Client: The site includes the target's only tryptophan, on a strand between a histidine and a glutamate. The target is a winged helix-turn-helix domain-containing protein from Muribaculaceae: MATTKVSRNDGEKNGEKNGEKNGEKNGENKVLDIIRKTPDITQPQIAVRTGFSTRKVNRIIASLRENKRIIRVGKTKGGHWEIND

The starting nanobody, numbered sequentially rather than by an antibody scheme, is: QVQLVESGGGLVQAGDSLRLACAASGITFSTANTGWFRQAPGKEREYIARITRRRGSTYYADSVKGRYTISRDNAKNTAYLQMNSLKPEDTANYYCAAVVFNYGGPDGKGTLYWGQGTQVTVSS

A model of the two together, with the target as the first chain:
Amino acid sequence: MATTKVSRNDGEKNGEKNGEKNGEKNGENKVLDIIRKTPDITQPQIAVRTGFSTRKVNRIIASLRENKRIIRVGKTKGGHWEIND
Amino acid sequence: QVQLVESGGGLVQAGDSLRLACAASGITFSTANTGWFRQAPGKEREYIARITRRRGSTYYADSVKGRYTISRDNAKNTAYLQMNSLKPEDTANYYCAAVVFNYGGPDGKGTLYWGQGTQVTVSS
């Protein structure tokens, strides 16, 4: 049985999109990966790319900034995100 | 005073490779995030690549992923952009940029420095 990873092709987790709490960390990583590739992306553009609400994107960005994973450089329109590694 | 001086641009044919250099004075690249941006005529400046200050992690825009490589030589205080498999759509003015982290302001106010740019023209 479990030697290979057969259990992955049915991937349904009831409630994953219904606000399951374990999705928060996955959302942060998704946003961070986008910023790494597109540092001048705006928060509305992140919402479009991810399908997240603007409220969720704003919460994720605030968390990444609070934890100093990203910083803002420059003006809002002409600025970008820098990775603080 | 801080200066970033790009070099290595020029006219090349599609499929060619080109290496850009960005020599810095007045800052130490090992303490700055370093990146490359480009701007084609009539377009907004586009991020291409970044190398981070401490770990030297590299990140790339999707438009150049797999074709461009950013690197840094701290002993020479110089950053490089190796560009392979160039396409006509890569034609642009290429800018080196550095972010010096200043912890004296909210949200990690960094100081952004720009080079004056080096033109890359890729003919078909």
């Amino acid at each position: 049985m479990a030697t290979t990873k057969v259990s992955r092709n049915d991937g349904e987790k009831n409630g994953e999109k219904n606000g399951e709490k374990n999705g928060e960390k996955n959302g942060e990583n998704k946003v961070l990966d986008i910023i790494r590739k597109t540092p001048d992306i705006t928060q509305p553009q992140i919402a479009v790319r991810t399908g997240f609400s603007t409220r969720k994107v704003n919460r994720i960005i605030a968390s990444l900034r609070e934890n100093k994973r990203i910083i803002r450089v420059g003006k809002t329109k002409g600025g970008h995100w820098e990775i603080n590694d | 005073q801080v200066q970033l001086v790009e070099s290595g641009g020029g006219l090349v044919q599609a499929g060619d490779s080109l290496r850009l250099a960005c020599a810095a004075s007045g800052i130490t690249f090992s303490t700055a995030n370093t990146g490359w941006f480009r701007q084609a005529p009539g377009k907004e400046r586009e991020y291409i690549a970044r190398i981070t200050r401490r770990r030297g992690s590299t990140y790339y825009a999707d438009s150049v992923k797999g074709r461009y490589t950013i690197s840094r030589d701290n002993a020479k205080n110089t950053a490089y952009l190796q560009m392979n498999s160039l396409k006509p759509e890569d034609t642009a003015n290429y800018y080196c940029a550095a972010v010096v982290f200043n912890y004296g302001g909210p949200d990690g106010k960094g100081t952004l420095y720009w080079g004056q740019g080096t033109q890359v023209t890729v003919s078909s």

Consultant: Every structure and binding outcome here is a computer prediction, not a measurement. Substitutions are in the nanobody, and each round is compared with the template, the best design so far.

Client: Round 1 is D107Y in CDR3. The start has no reliable pose, so the aspartate's contacts are unknown. Is predicted binding stronger or weaker?

Consultant: Stronger. Y107 rests against target R65 and E66, probably because its ring can lie along these long helix side chains. This becomes the template.

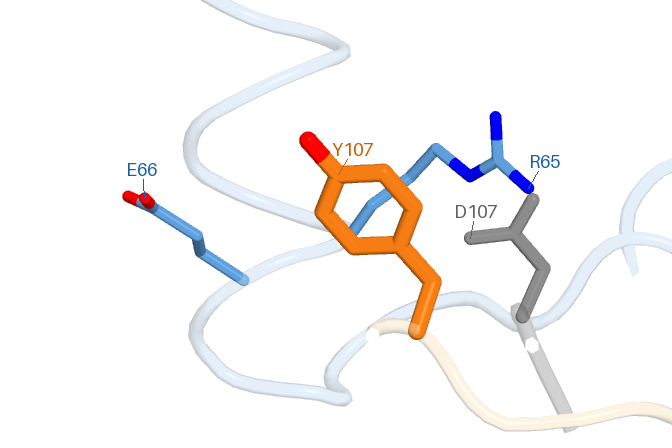
D107Y beside target R65 and E66, with the old side chain gray, the new one orange and target residues blue. Only one of the repeated predictions is pictured each time, with dashes for its possible hydrogen bonds; a bond that most other predictions lack is treated as absent in the text.

Client: Round 2 is R55E/P106T. R55 in CDR2 lies against target D85, sharing a backbone hydrogen bond, while P106 in CDR3 grazes target K68. Is the prediction better, worse or the same?

Consultant: Worse, with no dependable pose. Glutamate may repel the acidic D85, though either substitution could be responsible.

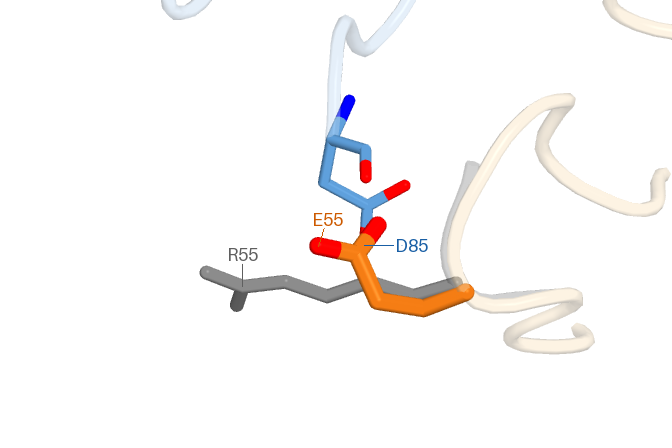
R55E near target D85, overlaid on the earlier pose.

Client: Round 3 is Y59E, replacing a CDR2 tyrosine that leans on and hydrogen-bonds to target R36. How is it expected to bind?

Consultant: More weakly than the template, and its placement is uncertain. An opposite charge apparently cannot replace the ring against that arginine.

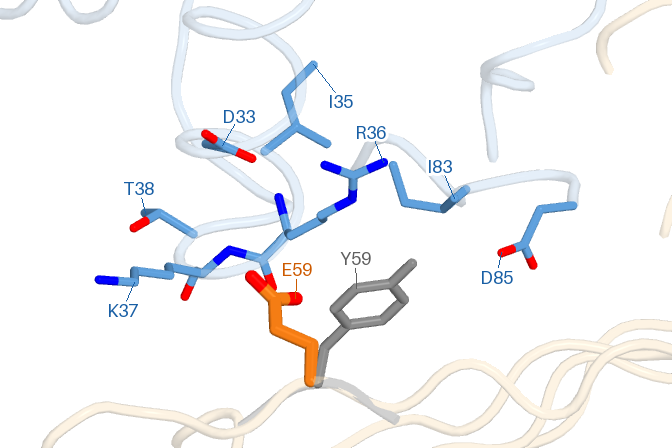
Y59E near target R36, overlaid on the earlier pose.

Client: Round 4 is V99L/F101L in CDR3. V99 touches target V73 and E82, and F101 touches target I71 and E82. Stronger or weaker in the model?

Consultant: Much weaker, with no convincing pose. Both remain hydrophobic, so shape probably matters against these strands.

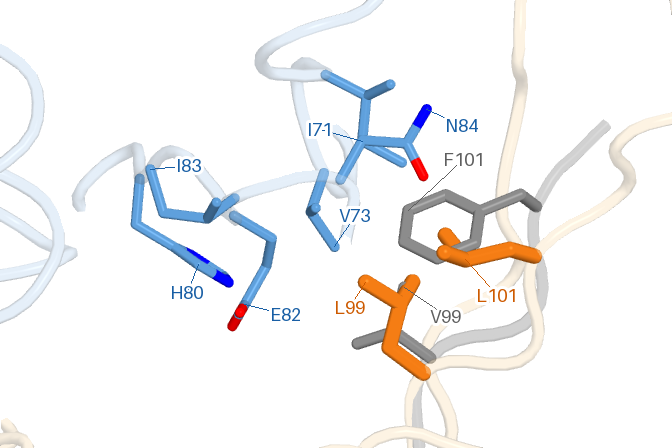
V99L/F101L with target I71, V73 and E82.

Client: Round 5 is P106E/L112I in CDR3. P106 skims target K68, and L112 skims target V73 and H80. Is the forecast better, worse or unchanged?

Consultant: About the same, so the template stays. I112 settles on V73, while E106 finds no lasting partner, suggesting that position contributes little.

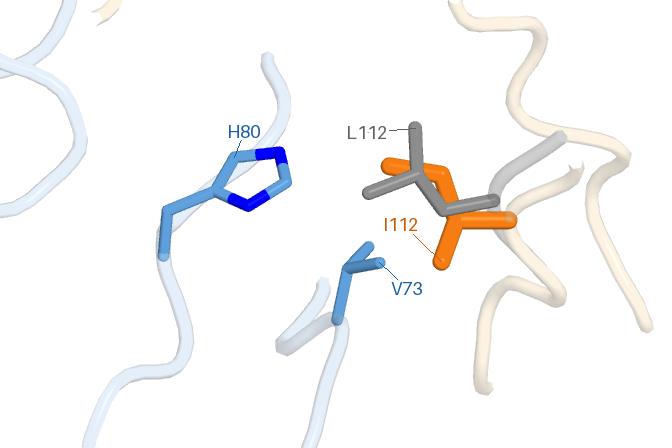
L112I with target V73 and H80.

Client: Round 6 is R54S/G110L. R54 in CDR2 rests on target D85, and G110 in CDR3 hydrogen-bonds to target R72, backbone to backbone. Describe the predicted binding.

Consultant: Weaker than the template's, without a trustworthy pose. Leucine may crowd the backbone pairing, or serine may offer D85 too little.

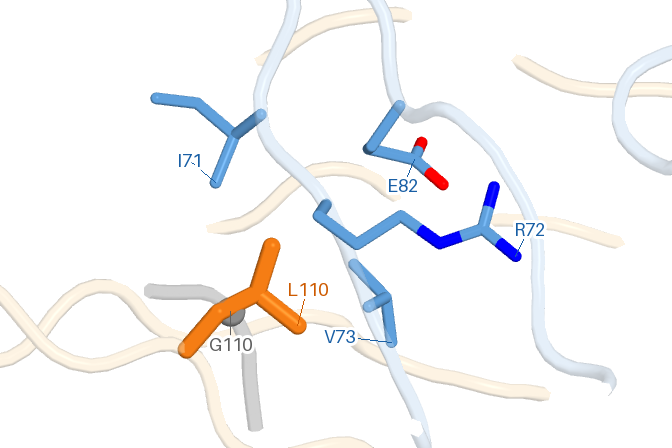
G110L near target I71, R72 and V73, overlaid on the earlier pose.

Client: Round 7 is R50E in CDR2. The arginine forms a salt bridge with target E82 and hydrogen-bonds to target R36's backbone. Is computed binding stronger or weaker?

Consultant: Far weaker, and no clear pose emerges. The reversal presumably removes both bonds and sets one acid against another.

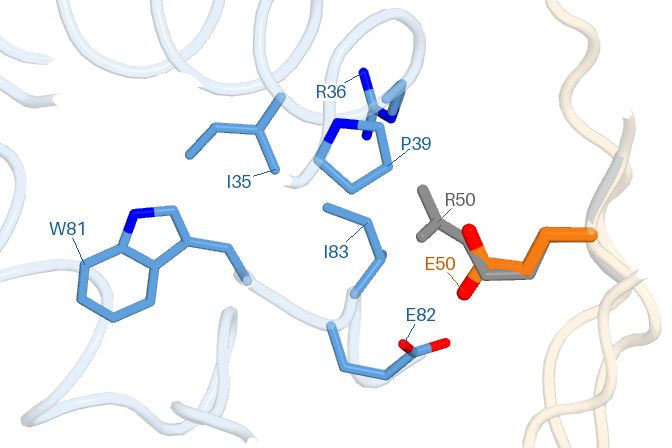
R50E near target R36 and E82, overlaid on the earlier pose.

Client: Round 8 is R54N/Y59E, changing residues that touch target D85 and R36 respectively. Better, worse or the same, as modelled?

Consultant: Worse, with the pose unresolved. Y59E alone already does this, so we learn little about R54N.

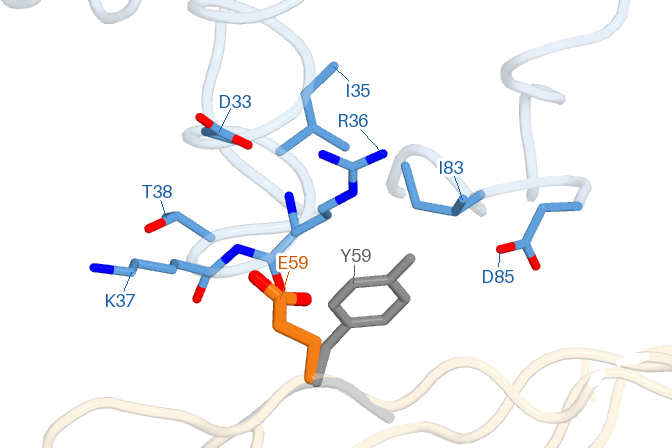
Y59E beside target R36, superimposed on the earlier pose.

Client: Round 9 is K109Y/L112M in CDR3. K109 brushes target I71 and R72, and L112 brushes target V73 and H80. How should this bind?

Consultant: More tightly, the prediction says, and it becomes the template. Y109 remains peripheral, but M112 packs against both V73 and H80. Methionine's flexible reach may help, though neither substitution is isolated. The gain comes despite Y47 leaving target P39 and Y59 losing its hydrogen bond to target R36.

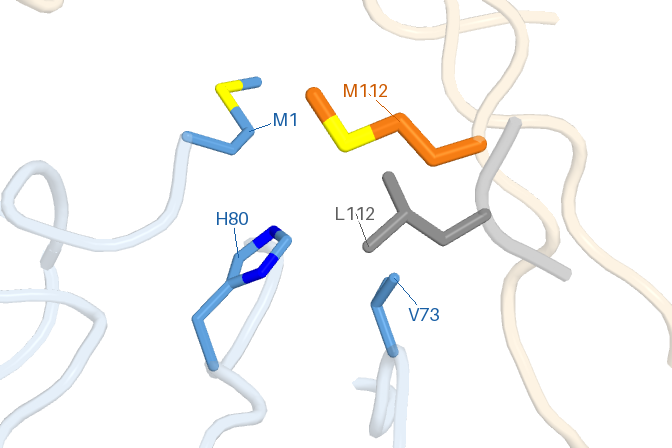
L112M with target V73 and H80.

Client: Round 10 is R53S/Y107K. R53 in CDR2 hydrogen-bonds to target N84, and Y107 covers target R65 and E66. Stronger or weaker by prediction?

Consultant: Weaker. S53 hardly reaches N84, and K107 touches R65 but brings positive charges together. Either could outweigh the bonds regained by R50 and Y59.

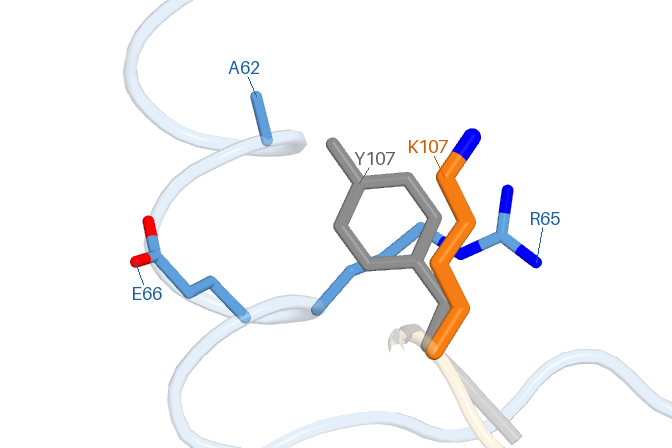
Y107K with target R65 and E66.

Client: Round 11 is A32V/Y103L. A32 in CDR1 has no consistent contact. Y103 in CDR3 lies on target K68 and I71 and hydrogen-bonds to target N84. Is the computed result better, worse or the same?

Consultant: Better, making this the template. V32 stays off the target, while L103 keeps the I71 contact and hydrogen-bonds to K68 through its backbone. Y47 and R50 now meet target P39, and T52 bonds to target D85 as R54 and R55 lose their backbone-to-backbone bonds there. Leucine may let the loops resettle, but valine could contribute indirectly.

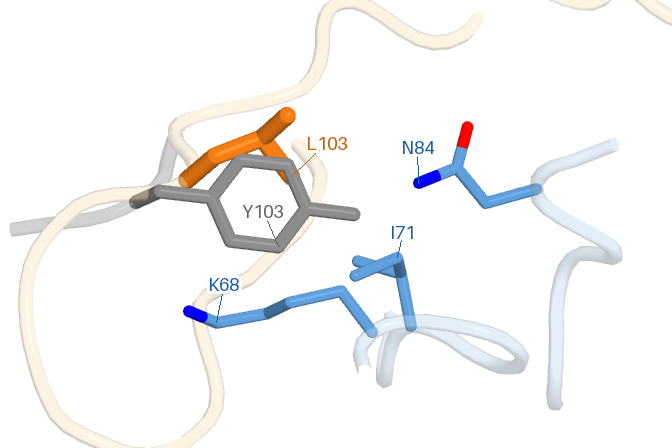
Y103L with target K68, I71 and N84.

Client: Round 12 is F101R. The ring now sits against target I71, E82 and N84. Describe the modelled binding.

Consultant: Weaker than the template's. R101 hydrogen-bonds to N84 but gives up the packing, with no salt bridge to E82. This spot seems to need a fitted nonpolar surface.

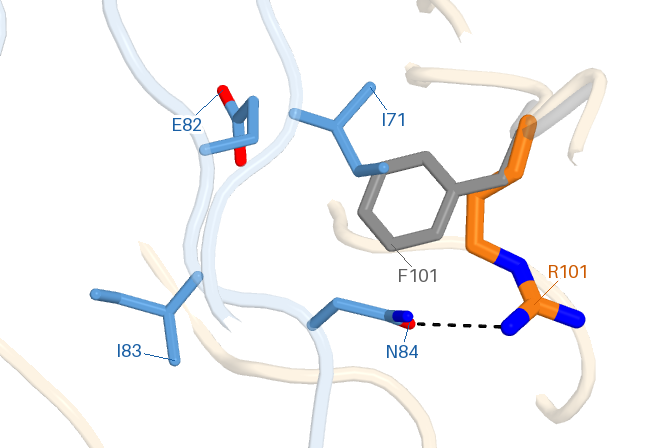
F101R with target I71, E82 and N84.

Client: Round 13 is F101W/L103I, changing that same ring and the leucine that meets target K68 and I71. Is expected binding stronger or weaker?

Consultant: Much weaker. W101 adds contacts with target I70 and I83, but I103 disengages, and T52, R55 and S57 lose hydrogen bonds to target D85. The larger ring or isoleucine's branching may displace the loops.

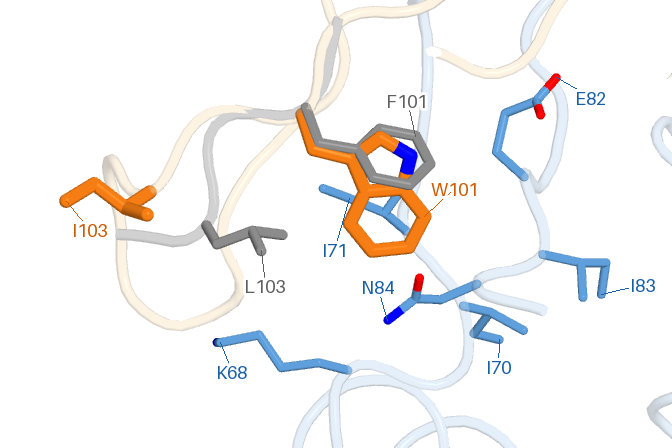
F101W/L103I with target K68, I70, I71, E82, I83 and N84.

Client: Round 14 is R54K, where arginine lies against target D85. Better, worse or the same in the prediction?

Consultant: Essentially the same, and the template stays. Lysine also rests on D85, so either long, positive side chain seems adequate.

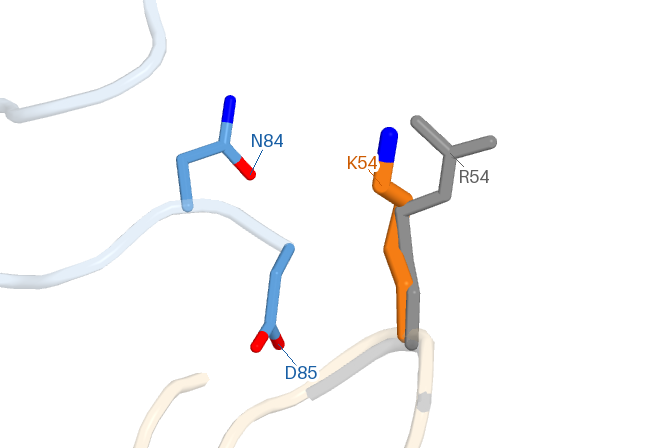
R54K with target N84 and D85.

Client: Round 15 is N33S/R55T. N33 in CDR1 hydrogen-bonds to target E82 and target I83's backbone. R55 lies on target D85 and bonds to its backbone. How does the modelled binding compare?

Consultant: It is weaker. S33 keeps E82 but misses I83, perhaps being too short. T55 holds D85 with a backbone bond, while T52 and S57 lose their bonds to it. Either substitution could be the cause.

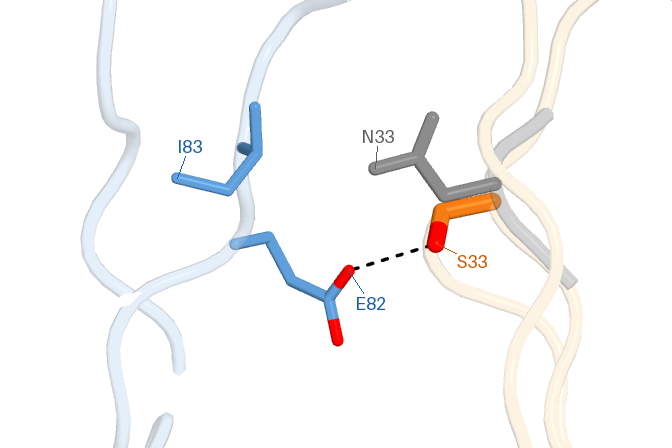
N33S with target E82 and I83.

Client: Round 16 is G104S/M112E in CDR3. G104 has no stable contact, and M112 spans target V73 and H80. Is predicted binding stronger or weaker?

Consultant: Neither; about equal, so the template stays. S104 grazes target K68, and E112 keeps only V73. Extra packing by R50, Y59 and L103 may compensate.

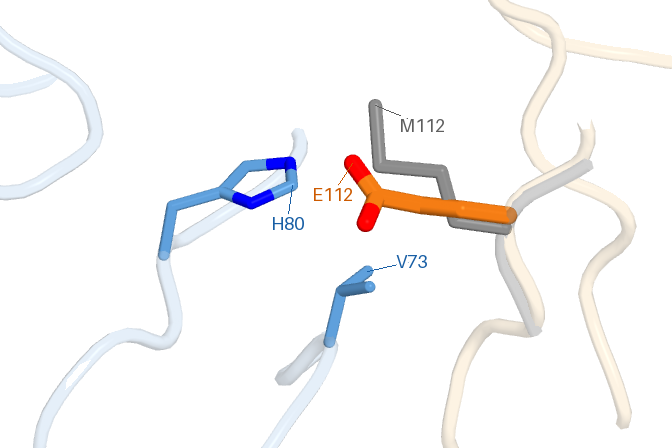
M112E with target V73 and H80.

Client: Round 17 is S57T/F101Y. S57 in CDR2 hydrogen-bonds to target D85, and F101 contacts target I71, E82 and N84. Is the forecast better, worse or the same?

Consultant: Far worse. Y101 keeps the packing and bonds to target I83's backbone, but T57 loses contact, and R55 and L103 each drop a hydrogen bond. The added methyl or hydroxyl may disturb a close fit.

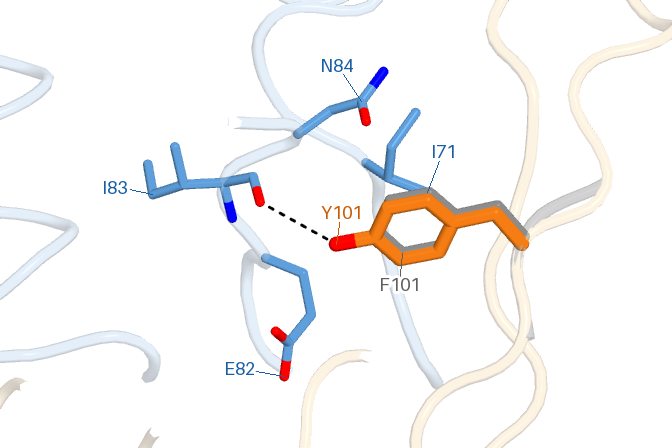
F101Y with target I71, E82, I83 and N84.

Client: Round 18 is Y59N/F101Y. Y59 rests on and bonds to target R36, and F101 has those same three neighbours. Describe the expected binding.

Consultant: Weaker than the template's, with a shifted pose. N59 loses R36, while Y101 hydrogen-bonds to E82 but leaves N84. Y47 and R50 leave target P39. Losing the ring at 59 plausibly contributes, as with Y59E.

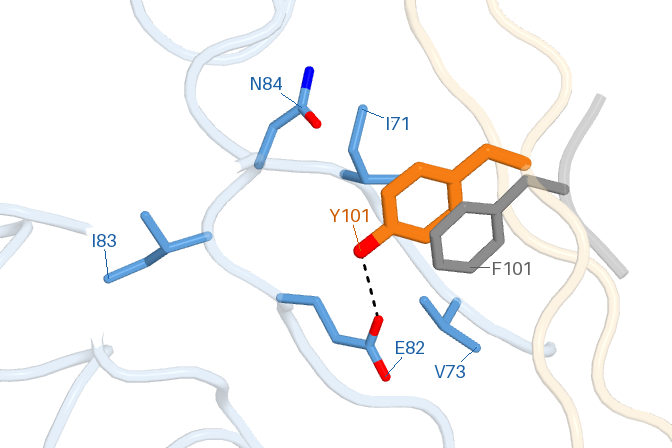
F101Y with target I71, E82 and N84.

Client: Which design is best overall?

Consultant: The round 11 template, carrying A32V/Y103L/D107Y/K109Y/L112M. It is predicted to bind far better than the start, with moderate confidence in the interface: QVQLVESGGGLVQAGDSLRLACAASGITFSTVNTGWFRQAPGKEREYIARITRRRGSTYYADSVKGRYTISRDNAKNTAYLQMNSLKPEDTANYYCAAVVFNLGGPYGYGTMYWGQGTQVTVSS

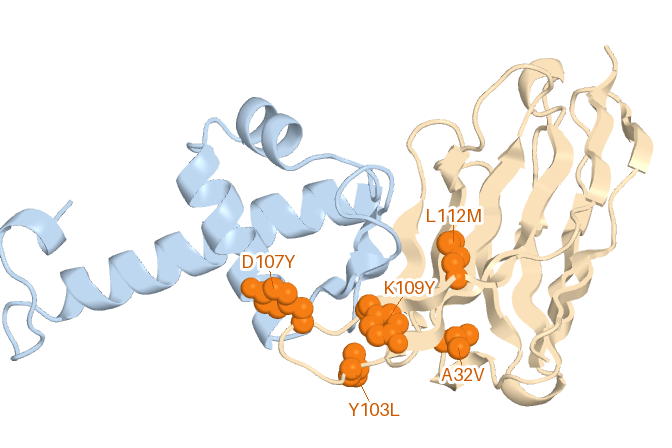
The final complex, with the target pale blue, the nanobody pale orange and side chains differing from the start as orange spheres.

Client: What does this target want from a binder?

Consultant: The predictions favor polar partners for its acidic end. Nanobody R50 pairs with target E82 and bonds to the backbones of target I35, R36 and W81. N33 bridges target E82 and I83, R53 bonds to target N84, and T52, R55, S57 and arginine or lysine at 54 surround target D85.

They also favor well-fitted packing: Y59 on target R36, Y107 on target R65 and E66, V99 on target E82, and F101 and L103 on target I71. G110 pairs with target R72's backbone. Position 112, over target V73, is more tolerant, as are 104 and 106.

The clearest things to avoid are glutamate at 50 or 59 and arginine at 101. Paired substitutions also caution against an acid at 55, lysine at 107, bulk at 110 and any other replacement tried for F101, even when it adds contacts.